A helical minibinder against a Rhodococcus STAS domain

The surface this binder covers is mostly helical, with a stretch of loop at one edge. It mixes small and medium hydrophobic side chains with several aspartates, a few uncharged polar groups and an arginine. It belongs to a STAS domain-containing protein from an unclassified Rhodococcus, and the sequence shown may be just one domain of that protein. Nothing here rests on measurement: every structure and every effect on binding is predicted.

The target sequence: MRIHSHCLDRPLVESARGHLPRRGPTVLAVTGDIDRLDAADFATDLSLAVADAVRTLVVDLTRIGSVESAAGQVLVDALLDAQGRADCGGVALLLVPDEATWRHAMNLPGGPTTHFRCYATVRDAVEARAAELSAHADLDYGVGRRPGD

The starting binder, 86 residues long, meets the target with its first two helices: SREERERRIRALRAMLRAFRFLLENLREAFERGNKERVEEQIQKMQQFIRDILREAREIGEEELMRAARELREEFRRVLERVRRSR

Co-folded model of the target and the binder:
Amino acid sequence: MRIHSHCLDRPLVESARGHLPRRGPTVLAVTGDIDRLDAADFATDLSLAVADAVRTLVVDLTRIGSVESAAGQVLVDALLDAQGRADCGGVALLLVPDEATWRHAMNLPGGPTTHFRCYATVRDAVEARAAELSAHADLDYGVGRRPGD
Amino acid sequence: SREERERRIRALRAMLRAFRFLLENLREAFERGNKERVEEQIQKMQQFIRDILREAREIGEEELMRAARELREEFRRVLERVRRSR
Repeated sequence: MRIHSHCLDRPLVESARGHLPRRGPTVLAVTGDIDRLDAADFATDLSLAVADAVRTLVVDLTRIGSVESAAGQVLVDALLDAQGRADCGGVALLLVPDEATWRHAMNLPGGPTTHFRCYATVRDAVEARAAELSAHADLDYGVGRRPGD
Repeated sequence: SREERERRIRALRAMLRAFRFLLENLREAFERGNKERVEEQIQKMQQFIRDILREAREIGEEELMRAARELREEFRRVLERVRRSR
């Protein structure tokens, strides 16, 4: 079993509006069983994904298998640290948890929804963020440009 | 191999960071009086610190072994407070 980290580098903005191609959301997906060495490698990949992401990072945990207890603790710590750094960089970290595995392997008071923006699927996370970004863009135009426009 | 040893060291450093986070959560749960959460966390943390100490001993790095022992001592002090409050 292996952890696979994939950055989905797809533009969200169609060129029909004259927009330049832009990077789509970064998706970091974890597949298979996770021991403590895998969790540390994931923490490294997560840190790199936060630094590379443009406005949106989706972390997909729906395909994880068994998680060693020590690994679960490392994953929680890494995710909380990554969220703090993402917030500082203007990146929304969106979590797609596996509820059964989370409850069993990851010891976080209040569960994932207390600490993270959670979605049932990667698609739901991407669509919700795309709508959010569109609303902000419209608001900026509606405010009449920044002061000094 | 050197590469495998470095991977194990990174994992142990990650475990040390995670344990510090759990220790902060334990102190907070204790101060809020959430007895059930405190006892659940203690059981998981007892196993986790044993795993940390075993890995530190196997790696043989003095700096990491020292850090692991310091965390164990901090944990023991919290356990004493919890025991006295029962």

Every mutation is made in the incumbent, the best binder so far. A mutant predicted to bind more tightly takes its place, and any other is set aside.

1. What happens with N to G at position 25, a residue of the binder's first helix that has no steady contact with the target? The result is a large predicted loss, and the mutant cannot be placed on the target with confidence. Contacts do not explain this, but glycine makes a backbone flexible and may unsettle a helix that carries much of the interface.

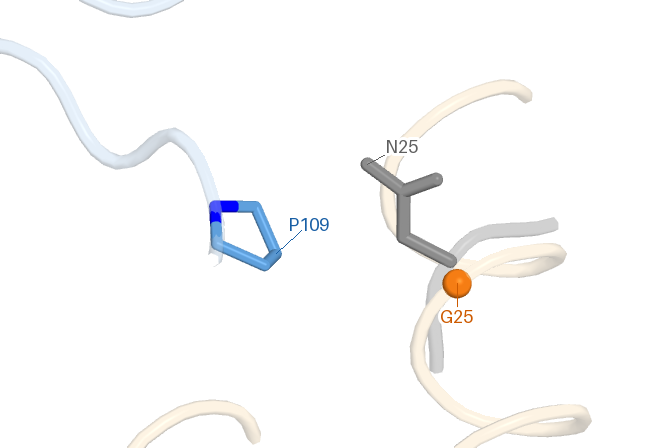
N to G at position 25 near target P109, with the old side chain gray, the new one orange and target residues blue, as in all the close-ups. These views use one predicted model apiece and draw its polar contacts as dashes; the discussion ignores those that don't recur across predictions.

2. Binder R7 lies against target L37 and forms salt bridges with target D38 and D41, so how does R to Y at position 7 fare? This mutant is predicted to bind far more weakly, with no reliable pose. Tyrosine could cover a leucine, but it probably cannot replace a positive charge between two carboxylates.

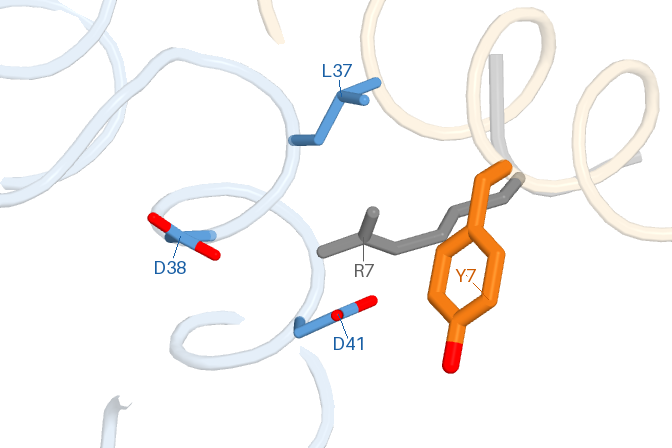
R to Y at position 7, overlaid on the incumbent's pose, with target L37, D38 and D41.

3. In the first helix, binder A11 rests on target L37, M15 rests on target R36, and R17 grazes target D77. What follows from A to I at position 11, M to D at position 15 and R to Y at position 17 together? The predicted effect is strongly negative, and the binding mode becomes uncertain. Added bulk at 11, a carboxylate replacing a nonpolar chain at 15 and lost charge at 17 are all plausible causes that cannot be separated here.

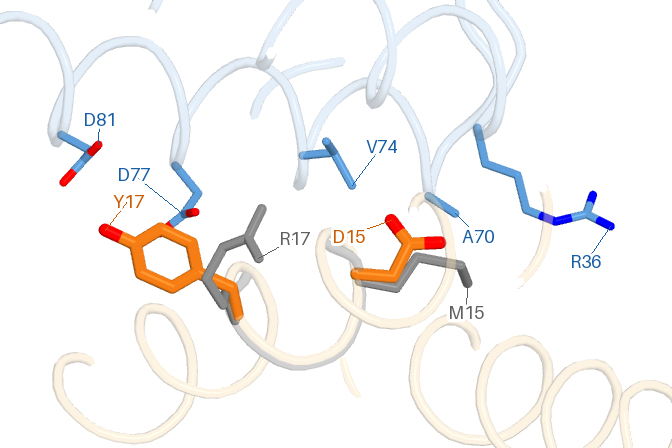
R to Y at position 17 and M to D at position 15, overlaid on the incumbent's pose, with target R36, V74 and D77.

4. How much does L to I at position 22 matter, where the binder's leucine sits against target Q73? It brings a large predicted loss and leaves no dependable pose. The two residues are isomers, but isoleucine branches next to the backbone, which may suit both the helix and this contact less well.

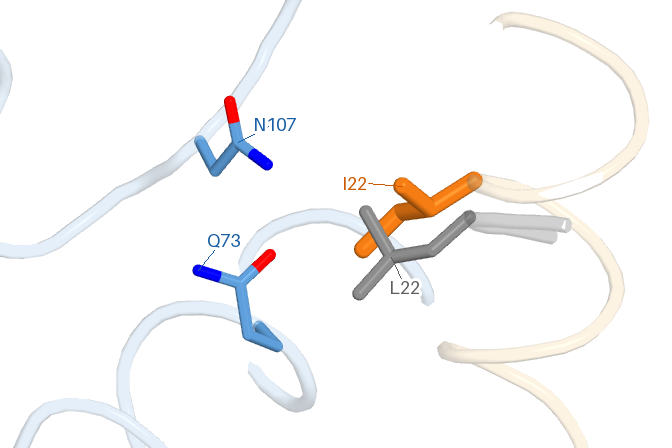
L to I at position 22, with target Q73 and N107.

5. On the second helix, binder F48 covers target A70 and Q73. What does F to M at position 48 do? The mutant is predicted to bind much more weakly, and its placement is unresolved. Methionine is also hydrophobic, so the broad, rigid face of the ring may be what this patch needs.

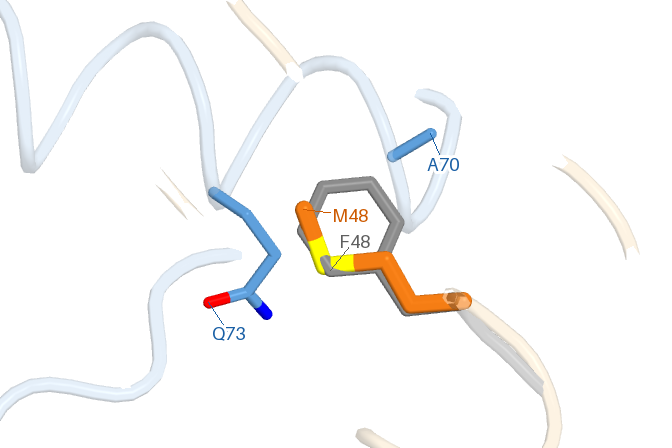
F to M at position 48, overlaid on the incumbent's pose, with target A70 and Q73.

6. Binder R17 only brushes target D77, so what comes of R to S at position 17 alone? The predicted loss is large, with no trustworthy pose. So light a contact hardly accounts for that, though charges attract over a distance and serine also favors a helix less than arginine does.

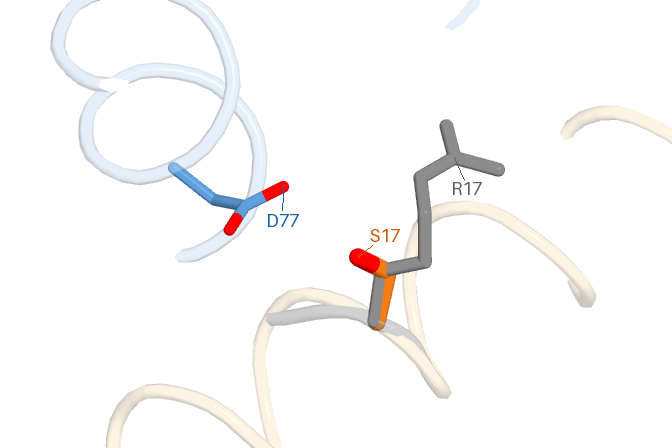
R to S at position 17, overlaid on the incumbent's pose, with target D77.

7. What about R to L at position 7, which puts an aliphatic side chain where the binder's arginine meets target L37, D38 and D41? The predicted effect is sharply negative, and no convincing complex emerges. Leucine and tyrosine differ in shape but both lack the charge, which points to the salt bridges as the likely requirement.

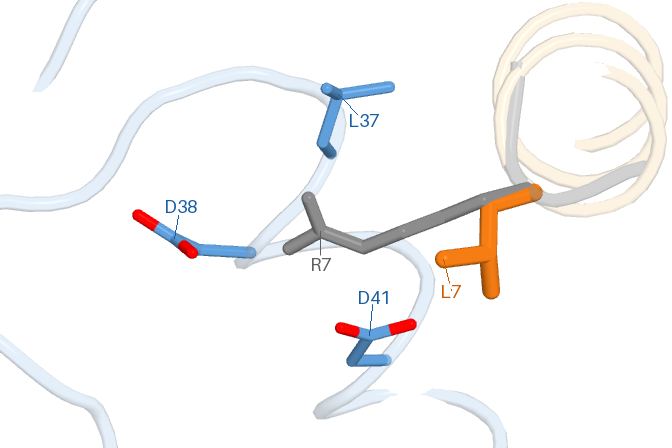
R to L at position 7, overlaid on the incumbent's pose, with target L37, D38 and D41.

8. How does R to N at position 17 compare, with an amide replacing the arginine that skims target D77? This mutant is predicted to bind far more weakly and has no well-defined pose. Like serine, asparagine is short, neutral and a modest helix former, so polarity alone does not seem to be enough.

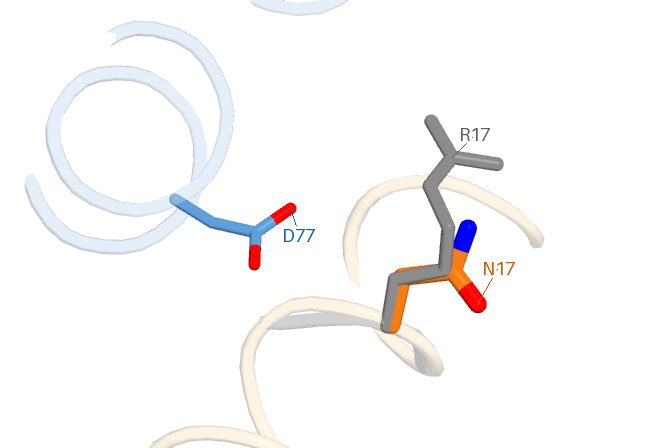
R to N at position 17, overlaid on the incumbent's pose, with target D77.

9. Binder F21 lies against target L80, so what comes of F to R at position 21? The result is a large predicted gain, and this mutant becomes the incumbent. R21 keeps the contact with L80 and adds a salt bridge to target D77. Arginine probably suits this boundary between nonpolar and acidic surface because its hydrocarbon stem can rest on the leucine while its charged tip reaches the aspartate.

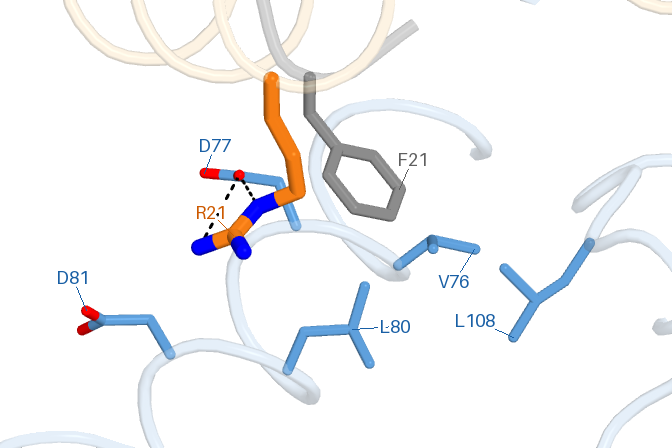
F to R at position 21, with target D77, L80 and D81.

10. What is the effect of R to W at position 10, where the binder forms a salt bridge with target D41? It is a large predicted loss, and the pose is no longer reliable. Tryptophan offers plenty of surface but no charge, and its bulky ring is probably a poor partner for the aspartate.

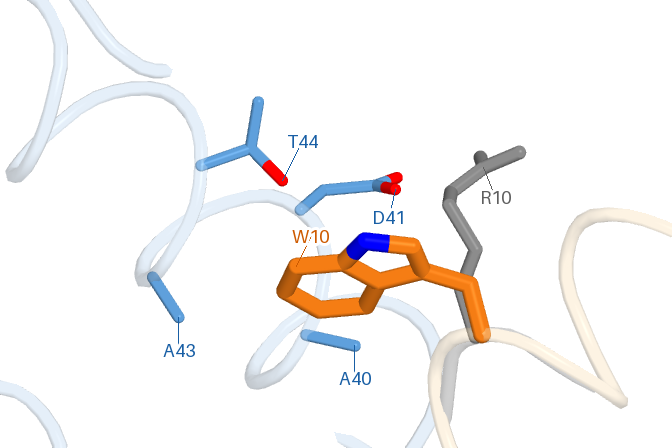
R to W at position 10, overlaid on the incumbent's pose, with target A40 and D41.

11. Binder M15 leans on target R36. How does M to Q at position 15, a polar residue of similar length, fare? It is predicted to bind more weakly. Q15 makes only glancing contact with target R36, A70 and V74, while binder Q41 and K44 gain hydrogen bonds to target N107. Those bonds apparently do not make up for the loss of methionine's snug nonpolar fit.

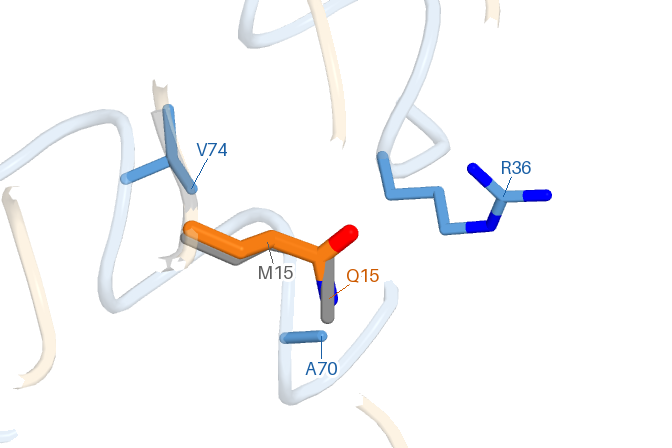
M to Q at position 15, with target R36, A70 and V74.

12. What happens with A to S at position 11, F to L at position 48 and D to N at position 51? Binder A11 sits on target L37, F48 covers target A70 and Q73, and D51 just reaches A70. The predicted effect is strongly negative, with no clear placement on the target. Losing the ring at 48 is a reasonable suspect, given the methionine mutant, but either other mutation could contribute.

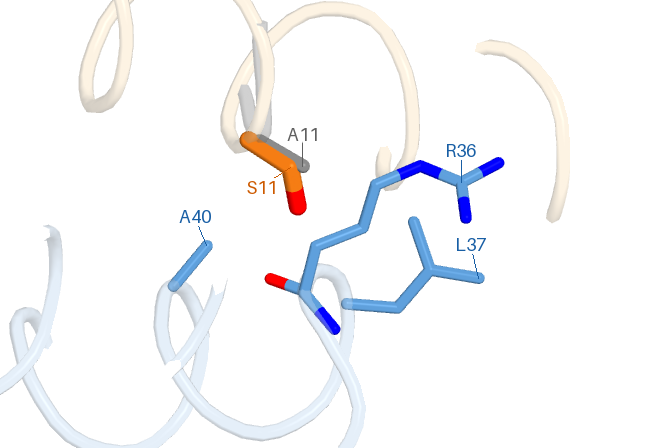
A to S at position 11, overlaid on the incumbent's pose, with target R36, L37 and A40.

13. Binder R8 lightly touches target L37 and, in the starting design, lies near the like charge of target R36. What does reversing its charge, R to D at position 8, do? The mutant is predicted to bind much more weakly. The pose shifts, and D8 only grazes R36 and L37, with no salt bridge. Aspartate may be too short to pair with the arginine and too polar to sit well by the leucine.

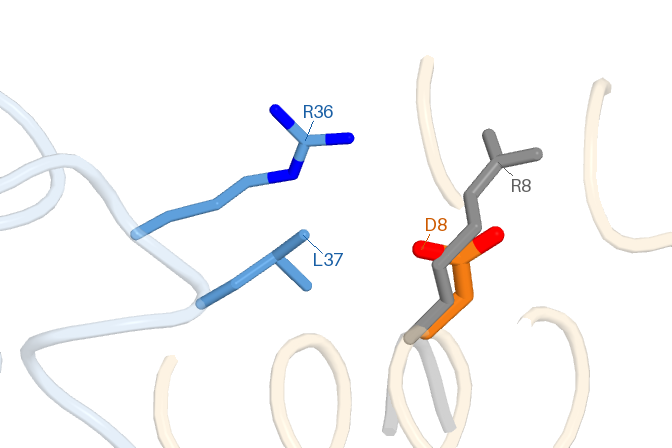
R to D at position 8, with target R36 and L37.

14. What about A to R at position 11, where the binder's methyl group meets target L37? The predicted loss is large, and the binder finds no settled pose. A long side chain probably lacks room here, and it would bring positive charge toward target R36.

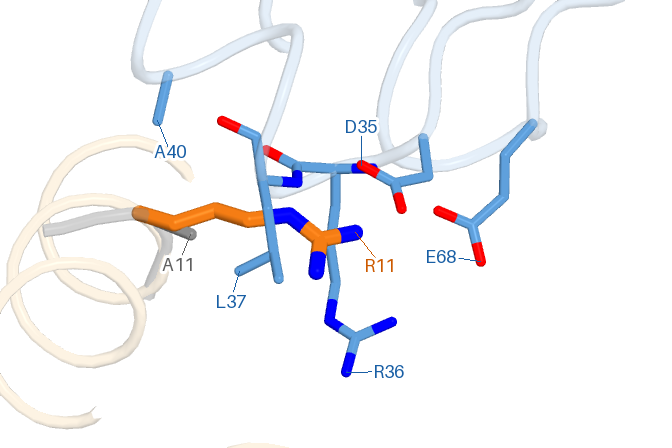
A to R at position 11, overlaid on the incumbent's pose, with target R36, L37 and A40.

15. Binder R7 contacts target L37, D38 and D41, A18 sits against target Q73 and D77, and E55 forms a salt bridge with target R36. How do R to L at position 7, A to L at position 18 and E to M at position 55 fare together? The predicted effect is heavily negative, and the pose is in doubt. Leucine at 7 gives a large predicted loss by itself in the starting design, so little can be inferred about the other two.

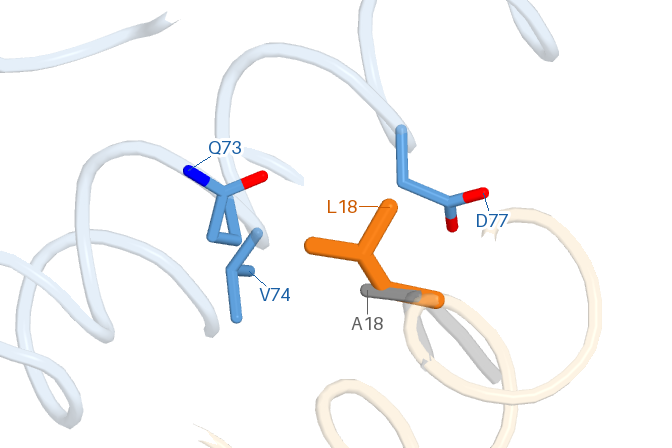
A to L at position 18, overlaid on the incumbent's pose, with target Q73, V74 and D77.

16. What follows from R to H at position 8, E to D at position 55 and R to A at position 81? Binder R8 brushes target L37, E55 pairs with target R36, and R81, in the third helix, has no steady target contact. This mutant is predicted to bind more tightly and becomes the incumbent. H8 rests more fully on L37, and D55 keeps the salt bridge while also lying against R36. A81 stays out of contact, and binder R54 now sits near the like charge of R36. A closer fit around R36 and L37 may explain the predicted gain, but no single mutation can be credited.

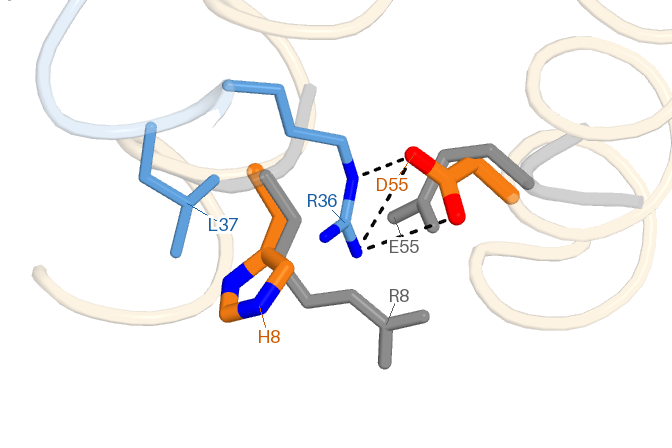
R to H at position 8 and E to D at position 55, with target R36 and L37.

17. Binder I9 has no steady target contact, E40 skims target N107, and D55 lies against target R36 in a salt bridge. What comes of I to V at position 9, E to Q at position 40 and D to E at position 55? The predicted effect is negative. E55 retains the salt bridge but loses the close fit, and neither V9 nor Q40 holds a target contact. That is consistent with aspartate suiting position 55 better, though the accompanying mutations leave it unproven.

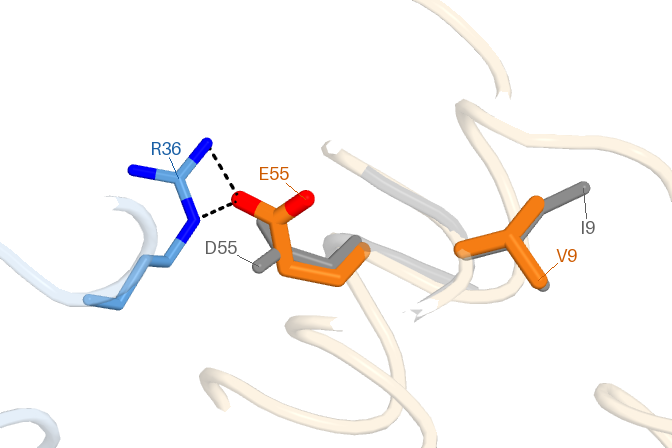
D to E at position 55 and I to V at position 9, with target R36.

18. How does the binder respond to A to Y at position 11, A to F at position 18 and E to V at position 40? Its A11 rests on target L37, A18 rests on target D77, and E40 grazes target N107. There is a large predicted loss, with no credible pose. Two aromatic rings in place of methyl groups may hold the first helix off the target, although the valine could also matter.

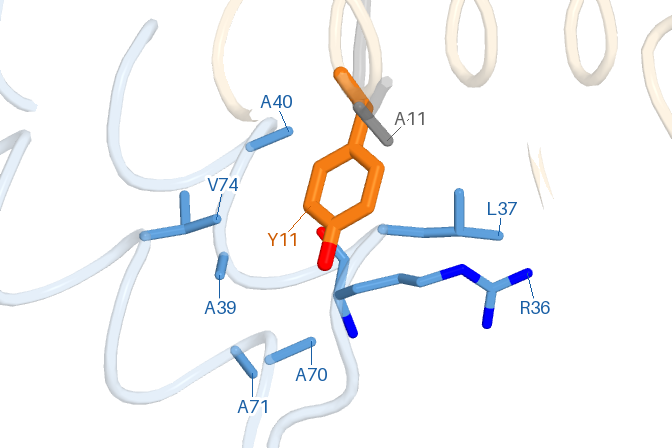
A to Y at position 11, overlaid on the incumbent's pose, with target R36, L37, A40 and V74.

The best design overall is mutant 16, which carries F to R at position 21, R to H at position 8, E to D at position 55 and R to A at position 81. It is predicted to bind far more tightly than the starting binder, and its modelled interface is confident.

Its sequence: SREERERHIRALRAMLRAFRRLLENLREAFERGNKERVEEQIQKMQQFIRDILRDAREIGEEELMRAARELREEFRRVLEAVRRSR

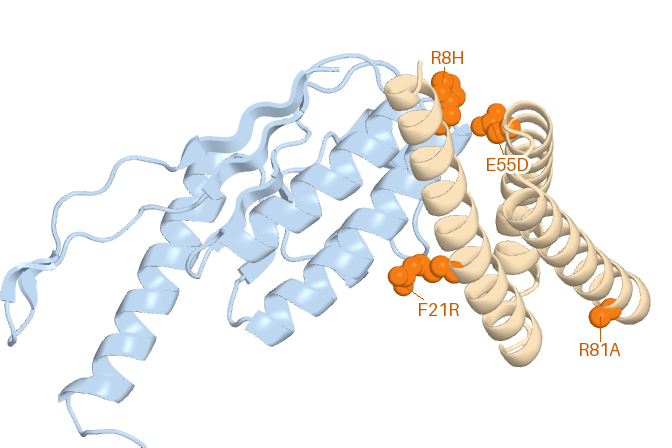
The final complex, with the target pale blue, the binder pale orange and the side chains that differ from the start as orange spheres.

What does this target want from a binder? The predictions favor arginines along the first helix facing the target's aspartates: in the final model R7 pairs with D38 and D41, R10 with D41, and both R17 and R21 with D77. The stems of binder R7 and R21 also cover target L37 and L80. Target R36 is met by an acidic residue at binder position 55, with aspartate tentatively preferred.

Between these charges, the predictions favor a close nonpolar fit. That means alanine at binder position 11 against target L37, methionine at 15 against R36 and V74, leucine at 22 against Q73, and phenylalanine at 48 over A70 and Q73. Binder H8, A14 and A18 complete the face, and binder R37 and K44 reach target P109 and N107, though none of these is tested alone. The changes to avoid, by these predictions, are neutral replacements for the arginines at 7, 10 and 17, aspartate at 8, a polar residue at 15, glycine at 25, even conservative swaps at 22 and 48, and probably bulk at 11 and 18.